User: How does a nanobody grip a surface where acidic side chains, which are costly to take out of water, lie right beside hydrophobic ones? My target is a DUF3240 domain-containing protein from Colwellia.

Target sequence: MPEQVIFTLNVPTELKDDVIDNLITFTSITGFNLKKINGYSKEHSQFDIAEQVAGYRAIYQIEVLIALKEVQHLKASLNPICQPAKLKYWLTPVIESAHF

Starting nanobody: QVQLQESGGGLVQAGGSLRLSCAASGSISILSRVDWDRQAPGKQRELVATISIGGRTKYADSVKGRFTISRDNAKNTVYLQMNSLKPEDTAVYYCNALRVGPGDEYYYYWGQGTQVTVSS

This is the structural model for those sequences.
């Protein structure tokens, strides 16, 4: 199994700053990347109650290079922020990570 | 069916303190953001304080250092501690909330307001 992974998390705008604050204080990483993206959902029928939610929303995608053994710690730290909204994350294996 | 209920308002002398509560009723997940707004007679509604699910807070300049917003996620309740109250703080105070649900759905909730009157 890989020693390191990219932990990727999609975050709605309203939760972005809380997630960033958590990552800034998390001790097992050296940094993270943040991207603004357009999120499209095939579950549009679940949004029809809020008439003005048609279309897409700007959301953020965060990528964190982290040791695989530390992922459970990171998830636990994010859980209070992310679990109520059931935010999606995934892990991508890293073959090699180094500096030139 | 889901409602926010404000409590804790009333009449208080200048320099006094009040604590407002905003409780969510019904079967809802933890609220993602809760705002306290206020509206004085003849004035526009203004944001007083906001708190996020992670505890990030913001305050209007007029209340910084005197008011403190806090939350108890276990009770789905948000508090506004108002110290060193001034007659200018007299208003109806409203709590409003946003919940971010699965699939990036946003749900908005509002209360009916609670009157705060600060006598000189």
């Amino acid at each position: 199994m890989p020693e390191q992974v990219i932990f990727t998390l999609n975050v709605p705008t309203e939760l972005k700053d809380d997630v960033i604050d958590n990552l800034i204080t998390f001790t097992s990483i050296t940094g993270f990347n943040l991207k603004k993206i357009n999120g499209y959902s095939k579950e549009h029928s679940q949004f029809d109650i809020a008439e003005q939610v048609a279309g897409y929303r700007a959301i953020y995608q965060i990528e964190v290079l982290i040791a695989l053994k530390e992922v459970q710690h990171l998830k636990a730290s994010l859980n209070p922020i992310c679990q109520p909204a059931k935010l999606k994350y995934w892990l991508t294996p890293v073959i090699e990570s180094a500096h030139f | 069916q889901v409602q926010l209920q404000e409590s804790g308002g009333g009449l208080v002398q200048a320099g006094g303190s009040l604590r407002l509560s905003c409780a969510a009723s019904g079967s809802i997940s933890i609220l993602s953001r809760v705002d306290w707004d206020r509206q004085a007679p003849g004035k526009q509604r203004e944001l007083v304080a906001t708190i996020s699910i992670g505890g990030r807070t913001k305050y209007a300049d007029s209340v910084k250092g005197r008011f403190t917003i806090s939350r108890d996620n276990a009770k789905n309740t948000v508090y506004l501690q108002m110290n060193s109250l001034k007659p200018e703080d007299t208003a109806v105070y409203y709590c409003n909330a946003l919940r971010v649900g699965p699939g990036d759905e946003y749900y908005y909730y509002w209360g009916q307001g609670t009157q705060v009157t600060v006598s000189s």

Reply: It needs polar partners for the charges and a close fit elsewhere. All structures and binding effects here are computed from modelled interfaces, not measured. Numbering is sequential along each chain.

Initially, the binder's CDR1 pairs R33 with target E14. In CDR2, S52 and G54 hydrogen-bond to target D18, I53 touches target I81, and R56 pairs with target D21. CDR3 runs across target P12, E14, L15, A85 and K86 toward R57 and Q46.

User: Every substitution is in the binder, and each trial builds on the running best. Is R33P+E105Q an improvement or a regression?

Reply: A large predicted regression, with no reliable binding pose. Proline cannot reproduce R33's salt bridge to target E14 and may distort CDR1. E105, which lies against target Q46, loses its charge too, so neither substitution can be blamed alone.

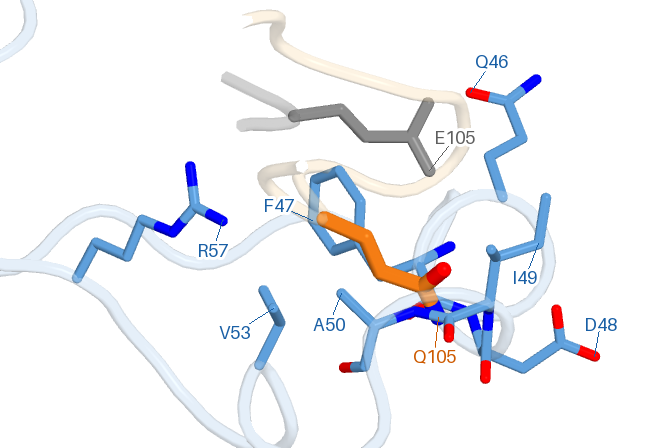
E105Q, overlaid on the earlier pose near target Q46 and R57, with the old side chain gray, the new one orange and target residues blue. In every panel, a dashed line is a polar contact in that particular model; the description keeps to bonds found in a majority of the models.

User: Is G54S worth synthesizing for tighter binding?

Reply: Probably not; predicted binding looks unchanged. Serine keeps the backbone hydrogen bond to target D18 and adds one from its side chain, while binder I53 also reaches D18. The added bond may only repay the cost of displacing water. The starting design stays.

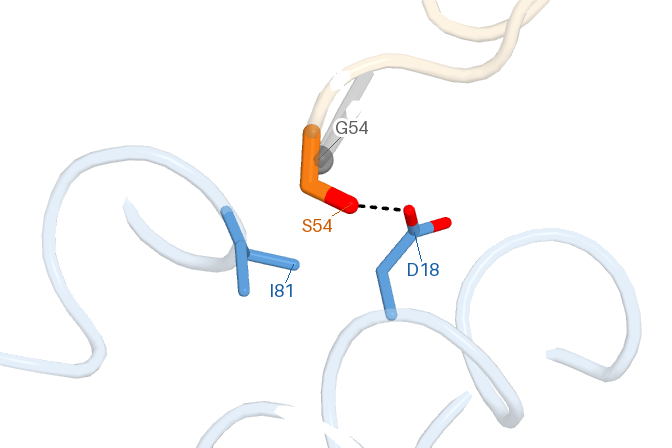
G54S beside target D18 and I81.

User: Does V100Y make the association less stable?

Reply: Yes, much less stable in the model, which finds no dependable pose. In CDR3, valine nestles among target P12, E14, L15 and A85. A tyrosine ring is probably too large for that space.

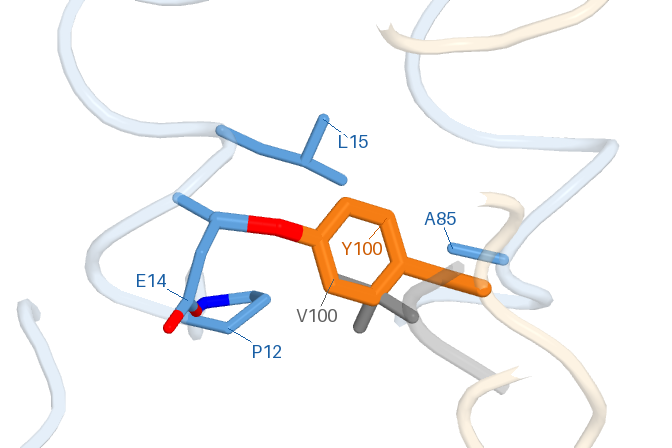
V100Y among target P12, E14, L15 and A85.

User: Tell me if R33N compromises binding.

Reply: Yes, predicted binding is badly compromised, and the pose becomes uncertain. Asparagine is short and neutral, so it cannot replace the salt bridge to target E14. That suggests this acid needs a positive partner.

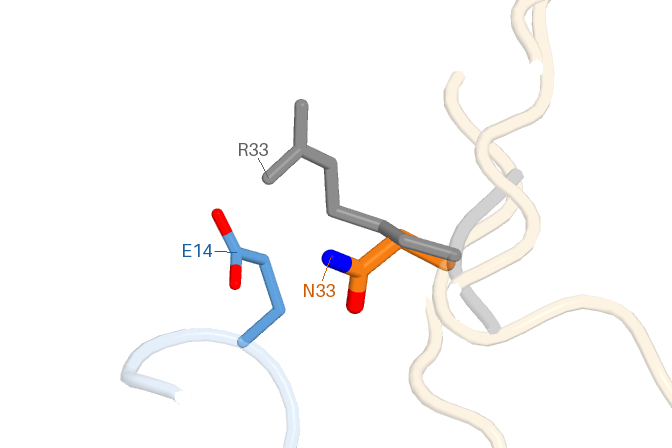
R33N near target E14.

User: Any binding benefit from V100M?

Reply: None; it is a large predicted liability, again without a trustworthy pose. Methionine is hydrophobic but longer and more flexible than valine, so the spot by target P12 and L15 seems to select for shape as well.

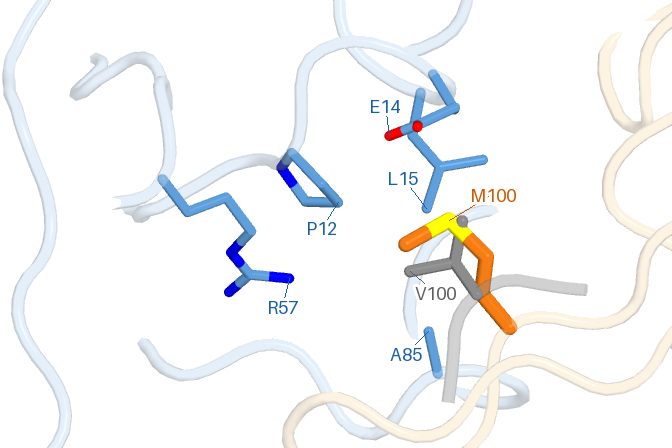
V100M with target P12, E14, L15, R57 and A85.

User: Is I53H+V100L+Y106I a step forward or back?

Reply: A long step back in the prediction, with no settled pose. Histidine puts a polar ring where isoleucine meets target I81, leucine moves the branch point at binder position 100, and isoleucine removes the ring lying against target R57. Any of these could contribute.

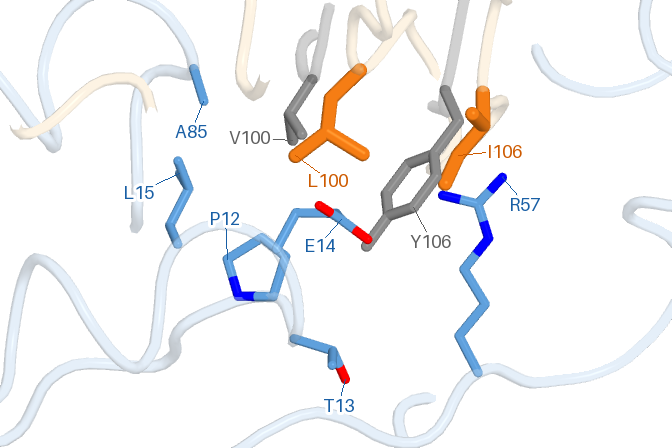
V100L and Y106I, overlaid on the earlier pose near target P12, E14, L15 and R57.

User: Is Y106R worth making?

Reply: Yes, likely worth it: predicted binding improves, and this becomes the running best. Like tyrosine, arginine lies against target R57, but it also forms a salt bridge with target E14, which binder R33 gives up. Binder D104 gains a salt bridge with R57.

These pairings apparently outweigh the like charges now close together, binder R106 near target R57 and binder D104 near target E14, and the lost contact between binder V100 and target A85.

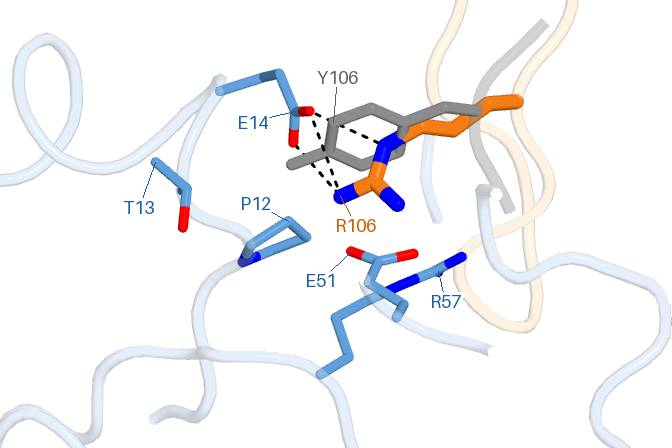
Y106R with target E14, E51 and R57.

User: Does R106S destabilize the complex?

Reply: Yes, it is predicted to be far less stable. Serine only grazes target E14 and R57, and the salt bridge is gone. Binder D104 no longer crowds E14, but that relief seems small beside the loss. R106 stays.

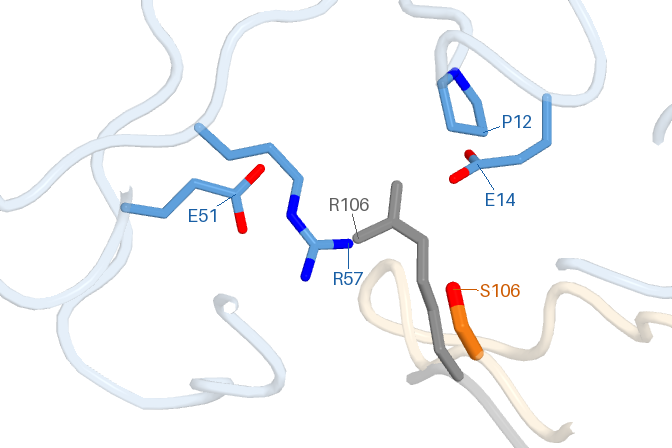
R106S near target P12, E14, E51 and R57.

User: Tell me whether G54H+E105T harms binding.

Reply: It does; predicted binding is weaker. Histidine touches target D18, N22 and I81 but loses glycine's backbone hydrogen bond to D18, and binder R56 loses contact with that acid too. Threonine still meets target Q46. The disruption around D18 is the likelier cause, though the substitutions are not separated.

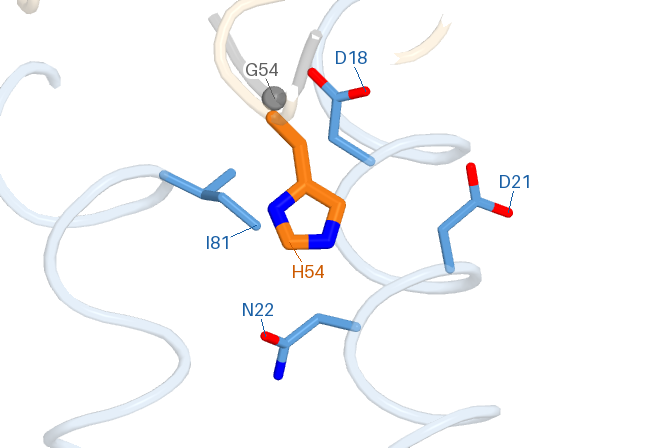
G54H among target D18, D21, N22 and I81.

User: Any benefit from R56K+G103I+D104W?

Reply: None; the model marks it as a large liability. Lysine keeps the salt bridge to target D21 but loses D18. Isoleucine only brushes target S41 and E43. Tryptophan keeps the backbone hydrogen bond to target R57 and reaches S41 and I59, but gives up target P12 and the salt bridge to R57. Binder R106 also lies less closely against target E14. No single culprit is established.

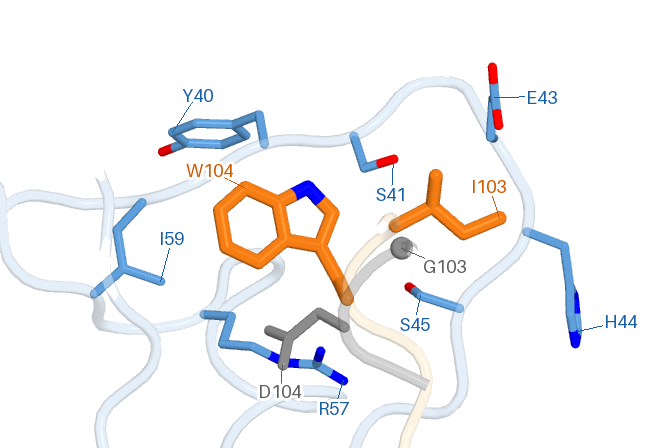
D104W and G103I near target S41, E43, R57 and I59.

User: Is R33Q+I53Y+L98A an improvement or a regression?

Reply: A large predicted regression, leaving no credible pose. R33 has no steady target contact by now, though it might still support the loops. Tyrosine adds bulk by target I81, and alanine removes most of the leucine that rests against target E14. Their shares of the damage are unknown.

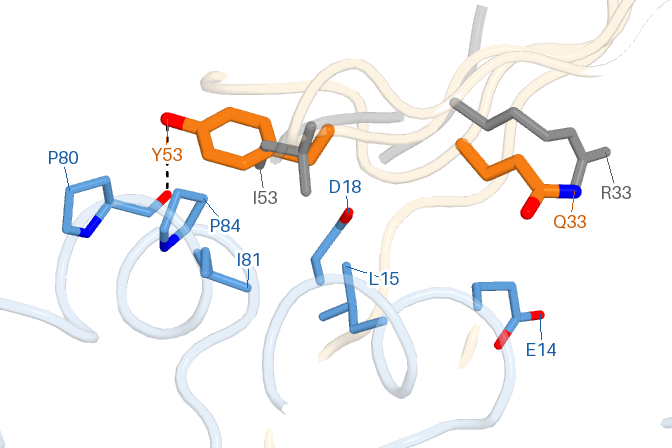
I53Y and R33Q with target E14, D18, I81 and P84.

User: Would D104F be worth synthesizing?

Reply: Probably not; computed binding looks unchanged. Phenylalanine spreads over target N10, V11, P12, R57, I59 and L87, keeps the backbone bond to R57 and removes the repulsion with E14. However, the salt bridge to R57 goes, and binder V100 loses target P12. The trade appears even, so the running best keeps D104.

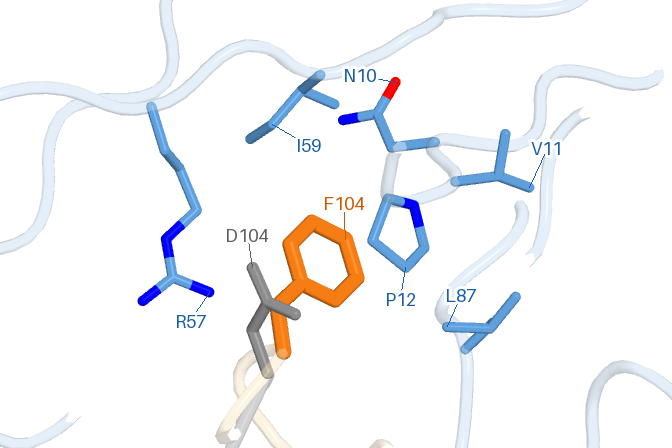
D104F against target N10, V11, P12, R57, I59 and L87.

User: Does S29W+P102W make the association less stable?

Reply: Yes, predicted stability drops. Neither tryptophan finds a new partner: W29 in CDR1 only skims target P84, and W102 meets target K86 as proline does. Binder I53 gains target P84, while binder D104 moves away from target P12 and E14. The contacts do not clearly explain the decline.

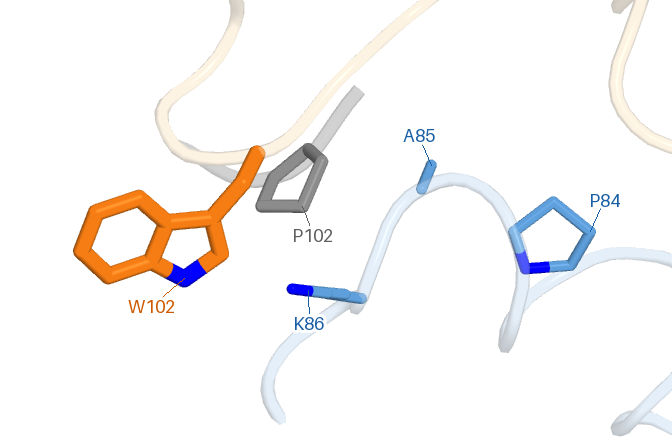
P102W beside target P84, A85 and K86.

User: Tell me if G54S+V100I+D104F compromises binding.

Reply: It doesn't; it strengthens predicted binding, and all three substitutions enter the running best. Serine adds its hydrogen bond to target D18 and touches I81, while phenylalanine covers the patch around target P12, I59 and L87. Isoleucine gives up target P12, keeps E14 and gains L15 and A85. Binder R106 lies less snugly against E14 but retains the salt bridge.

Isoleucine branches at the same carbon as valine, which may explain why it fits where tyrosine and methionine seem not to. G54S and D104F are each about neutral alone, but V100I is not isolated, so the credit belongs to the combination.

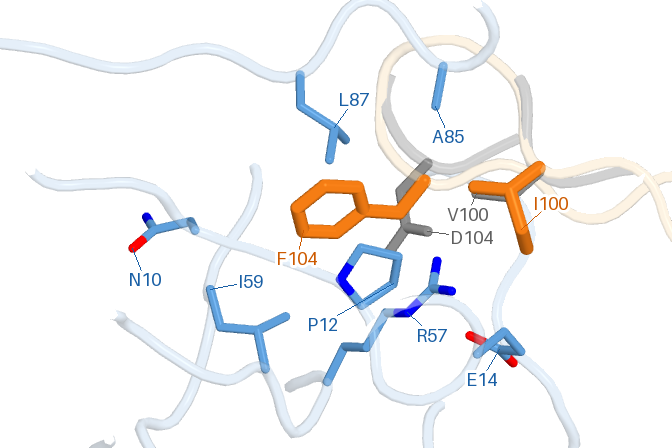
D104F and V100I with target N10, P12, E14, I59, A85 and L87.

User: Any binding benefit from R106D?

Reply: None. It is a severe predicted liability, with no convincing pose. Arginine now forms salt bridges with both target E14 and E51. Aspartate would probably repel both, whatever attraction nearby target R57 offers.

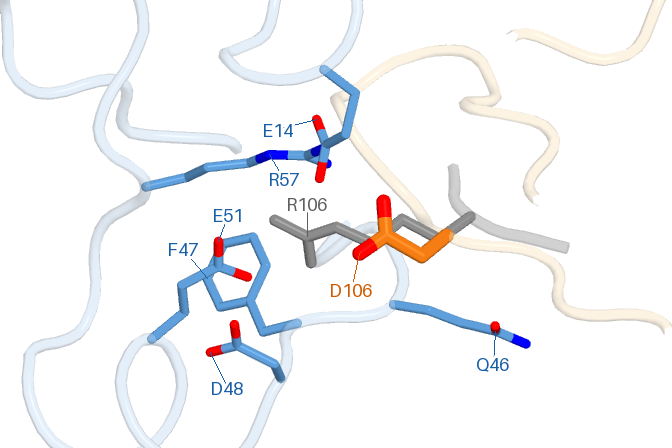
R106D, overlaid on the earlier pose near target E14, E51 and R57.

User: Is P102Q+E105K better or worse than the running best?

Reply: Better in the prediction, so both are carried forward. Glutamine keeps proline's contact with target K86. Glutamate only brushes target S45 and Q46, and lysine makes no lasting contact. Binder I100 gains target P12 and binder R106 settles against target E14, although R106 loses its bridge to E51 and binder F104 its backbone bond to target R57.

Removing proline may let CDR3 reseat, and a positive charge may suit this acidic target, but neither explanation is tested separately.

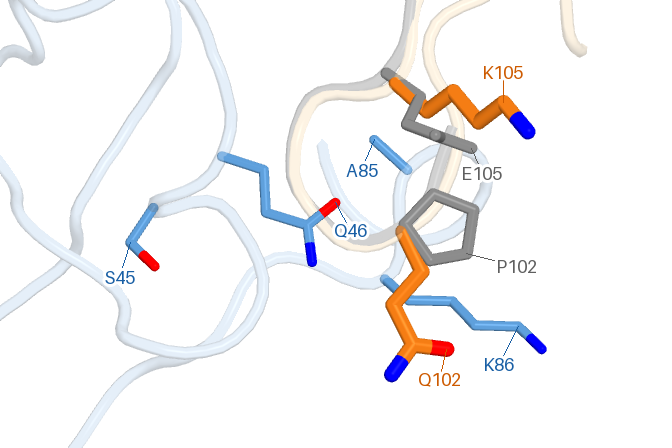
P102Q and E105K near target S45, Q46, A85 and K86.

User: Is L98V worth making for tighter binding?

Reply: Probably not; modelled binding is about the same. The shorter valine hardly reaches target E14, and binder I100 loses target L15. These contacts seem to be affordable losses, but nothing is gained, and L98 stays.

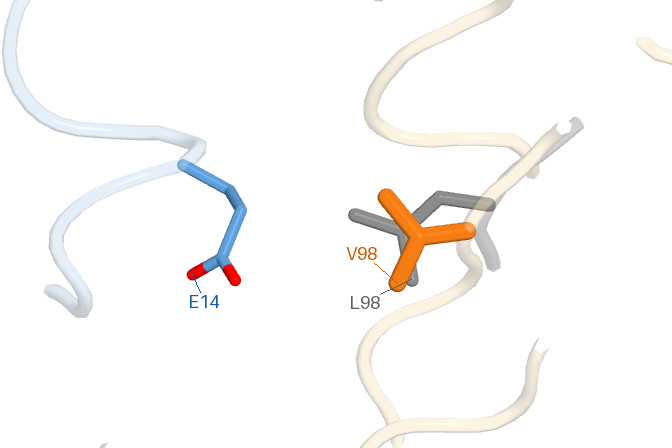
L98V beside target E14.

User: Which design is best overall, and what does this target want?

Reply: The best carries G54S+V100I+P102Q+D104F+E105K+Y106R. Its predicted binding is far better than the start's, and its interface is modelled with confidence.

Final nanobody: QVQLQESGGGLVQAGGSLRLSCAASGSISILSRVDWDRQAPGKQRELVATISISGRTKYADSVKGRFTISRDNAKNTVYLQMNSLKPEDTAVYYCNALRIGQGFKRYYYWGQGTQVTVSS

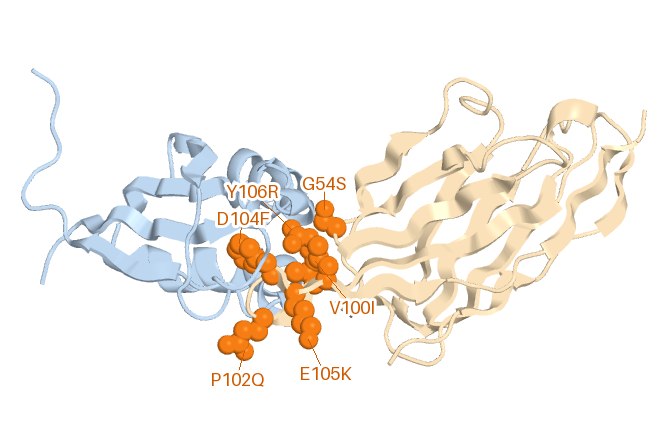
The whole final complex, with the target pale blue, the binder pale orange and side chains that differ from the start as orange spheres.

The predictions favor a long, positive partner for target E14, best supplied by binder R106. Around the target's other helical acids, they favor S52 and a small residue at binder position 54 hydrogen-bonding to D18, with binder R56 bridging D17 and D21. Binder I53 covers target I81 alongside.

At binder position 100, they favor a compact, beta-branched side chain, valine or isoleucine, against target P12, E14, L15 and A85. Position 104 accepts either aspartate pairing with target R57 or phenylalanine covering P12, I59 and L87, the latter being part of the best design. Position 98 tolerates leucine or valine, while Q102 and K105 are supported only as a pair.

The predictions argue against leaving target E14 without a positive partner, placing serine or an acid at binder position 106, and putting long or aromatic side chains at position 100. Large rings at binder positions 29, 53, 54 and 102 appear only in poorer combinations, so they warrant caution, though none is individually shown to be at fault.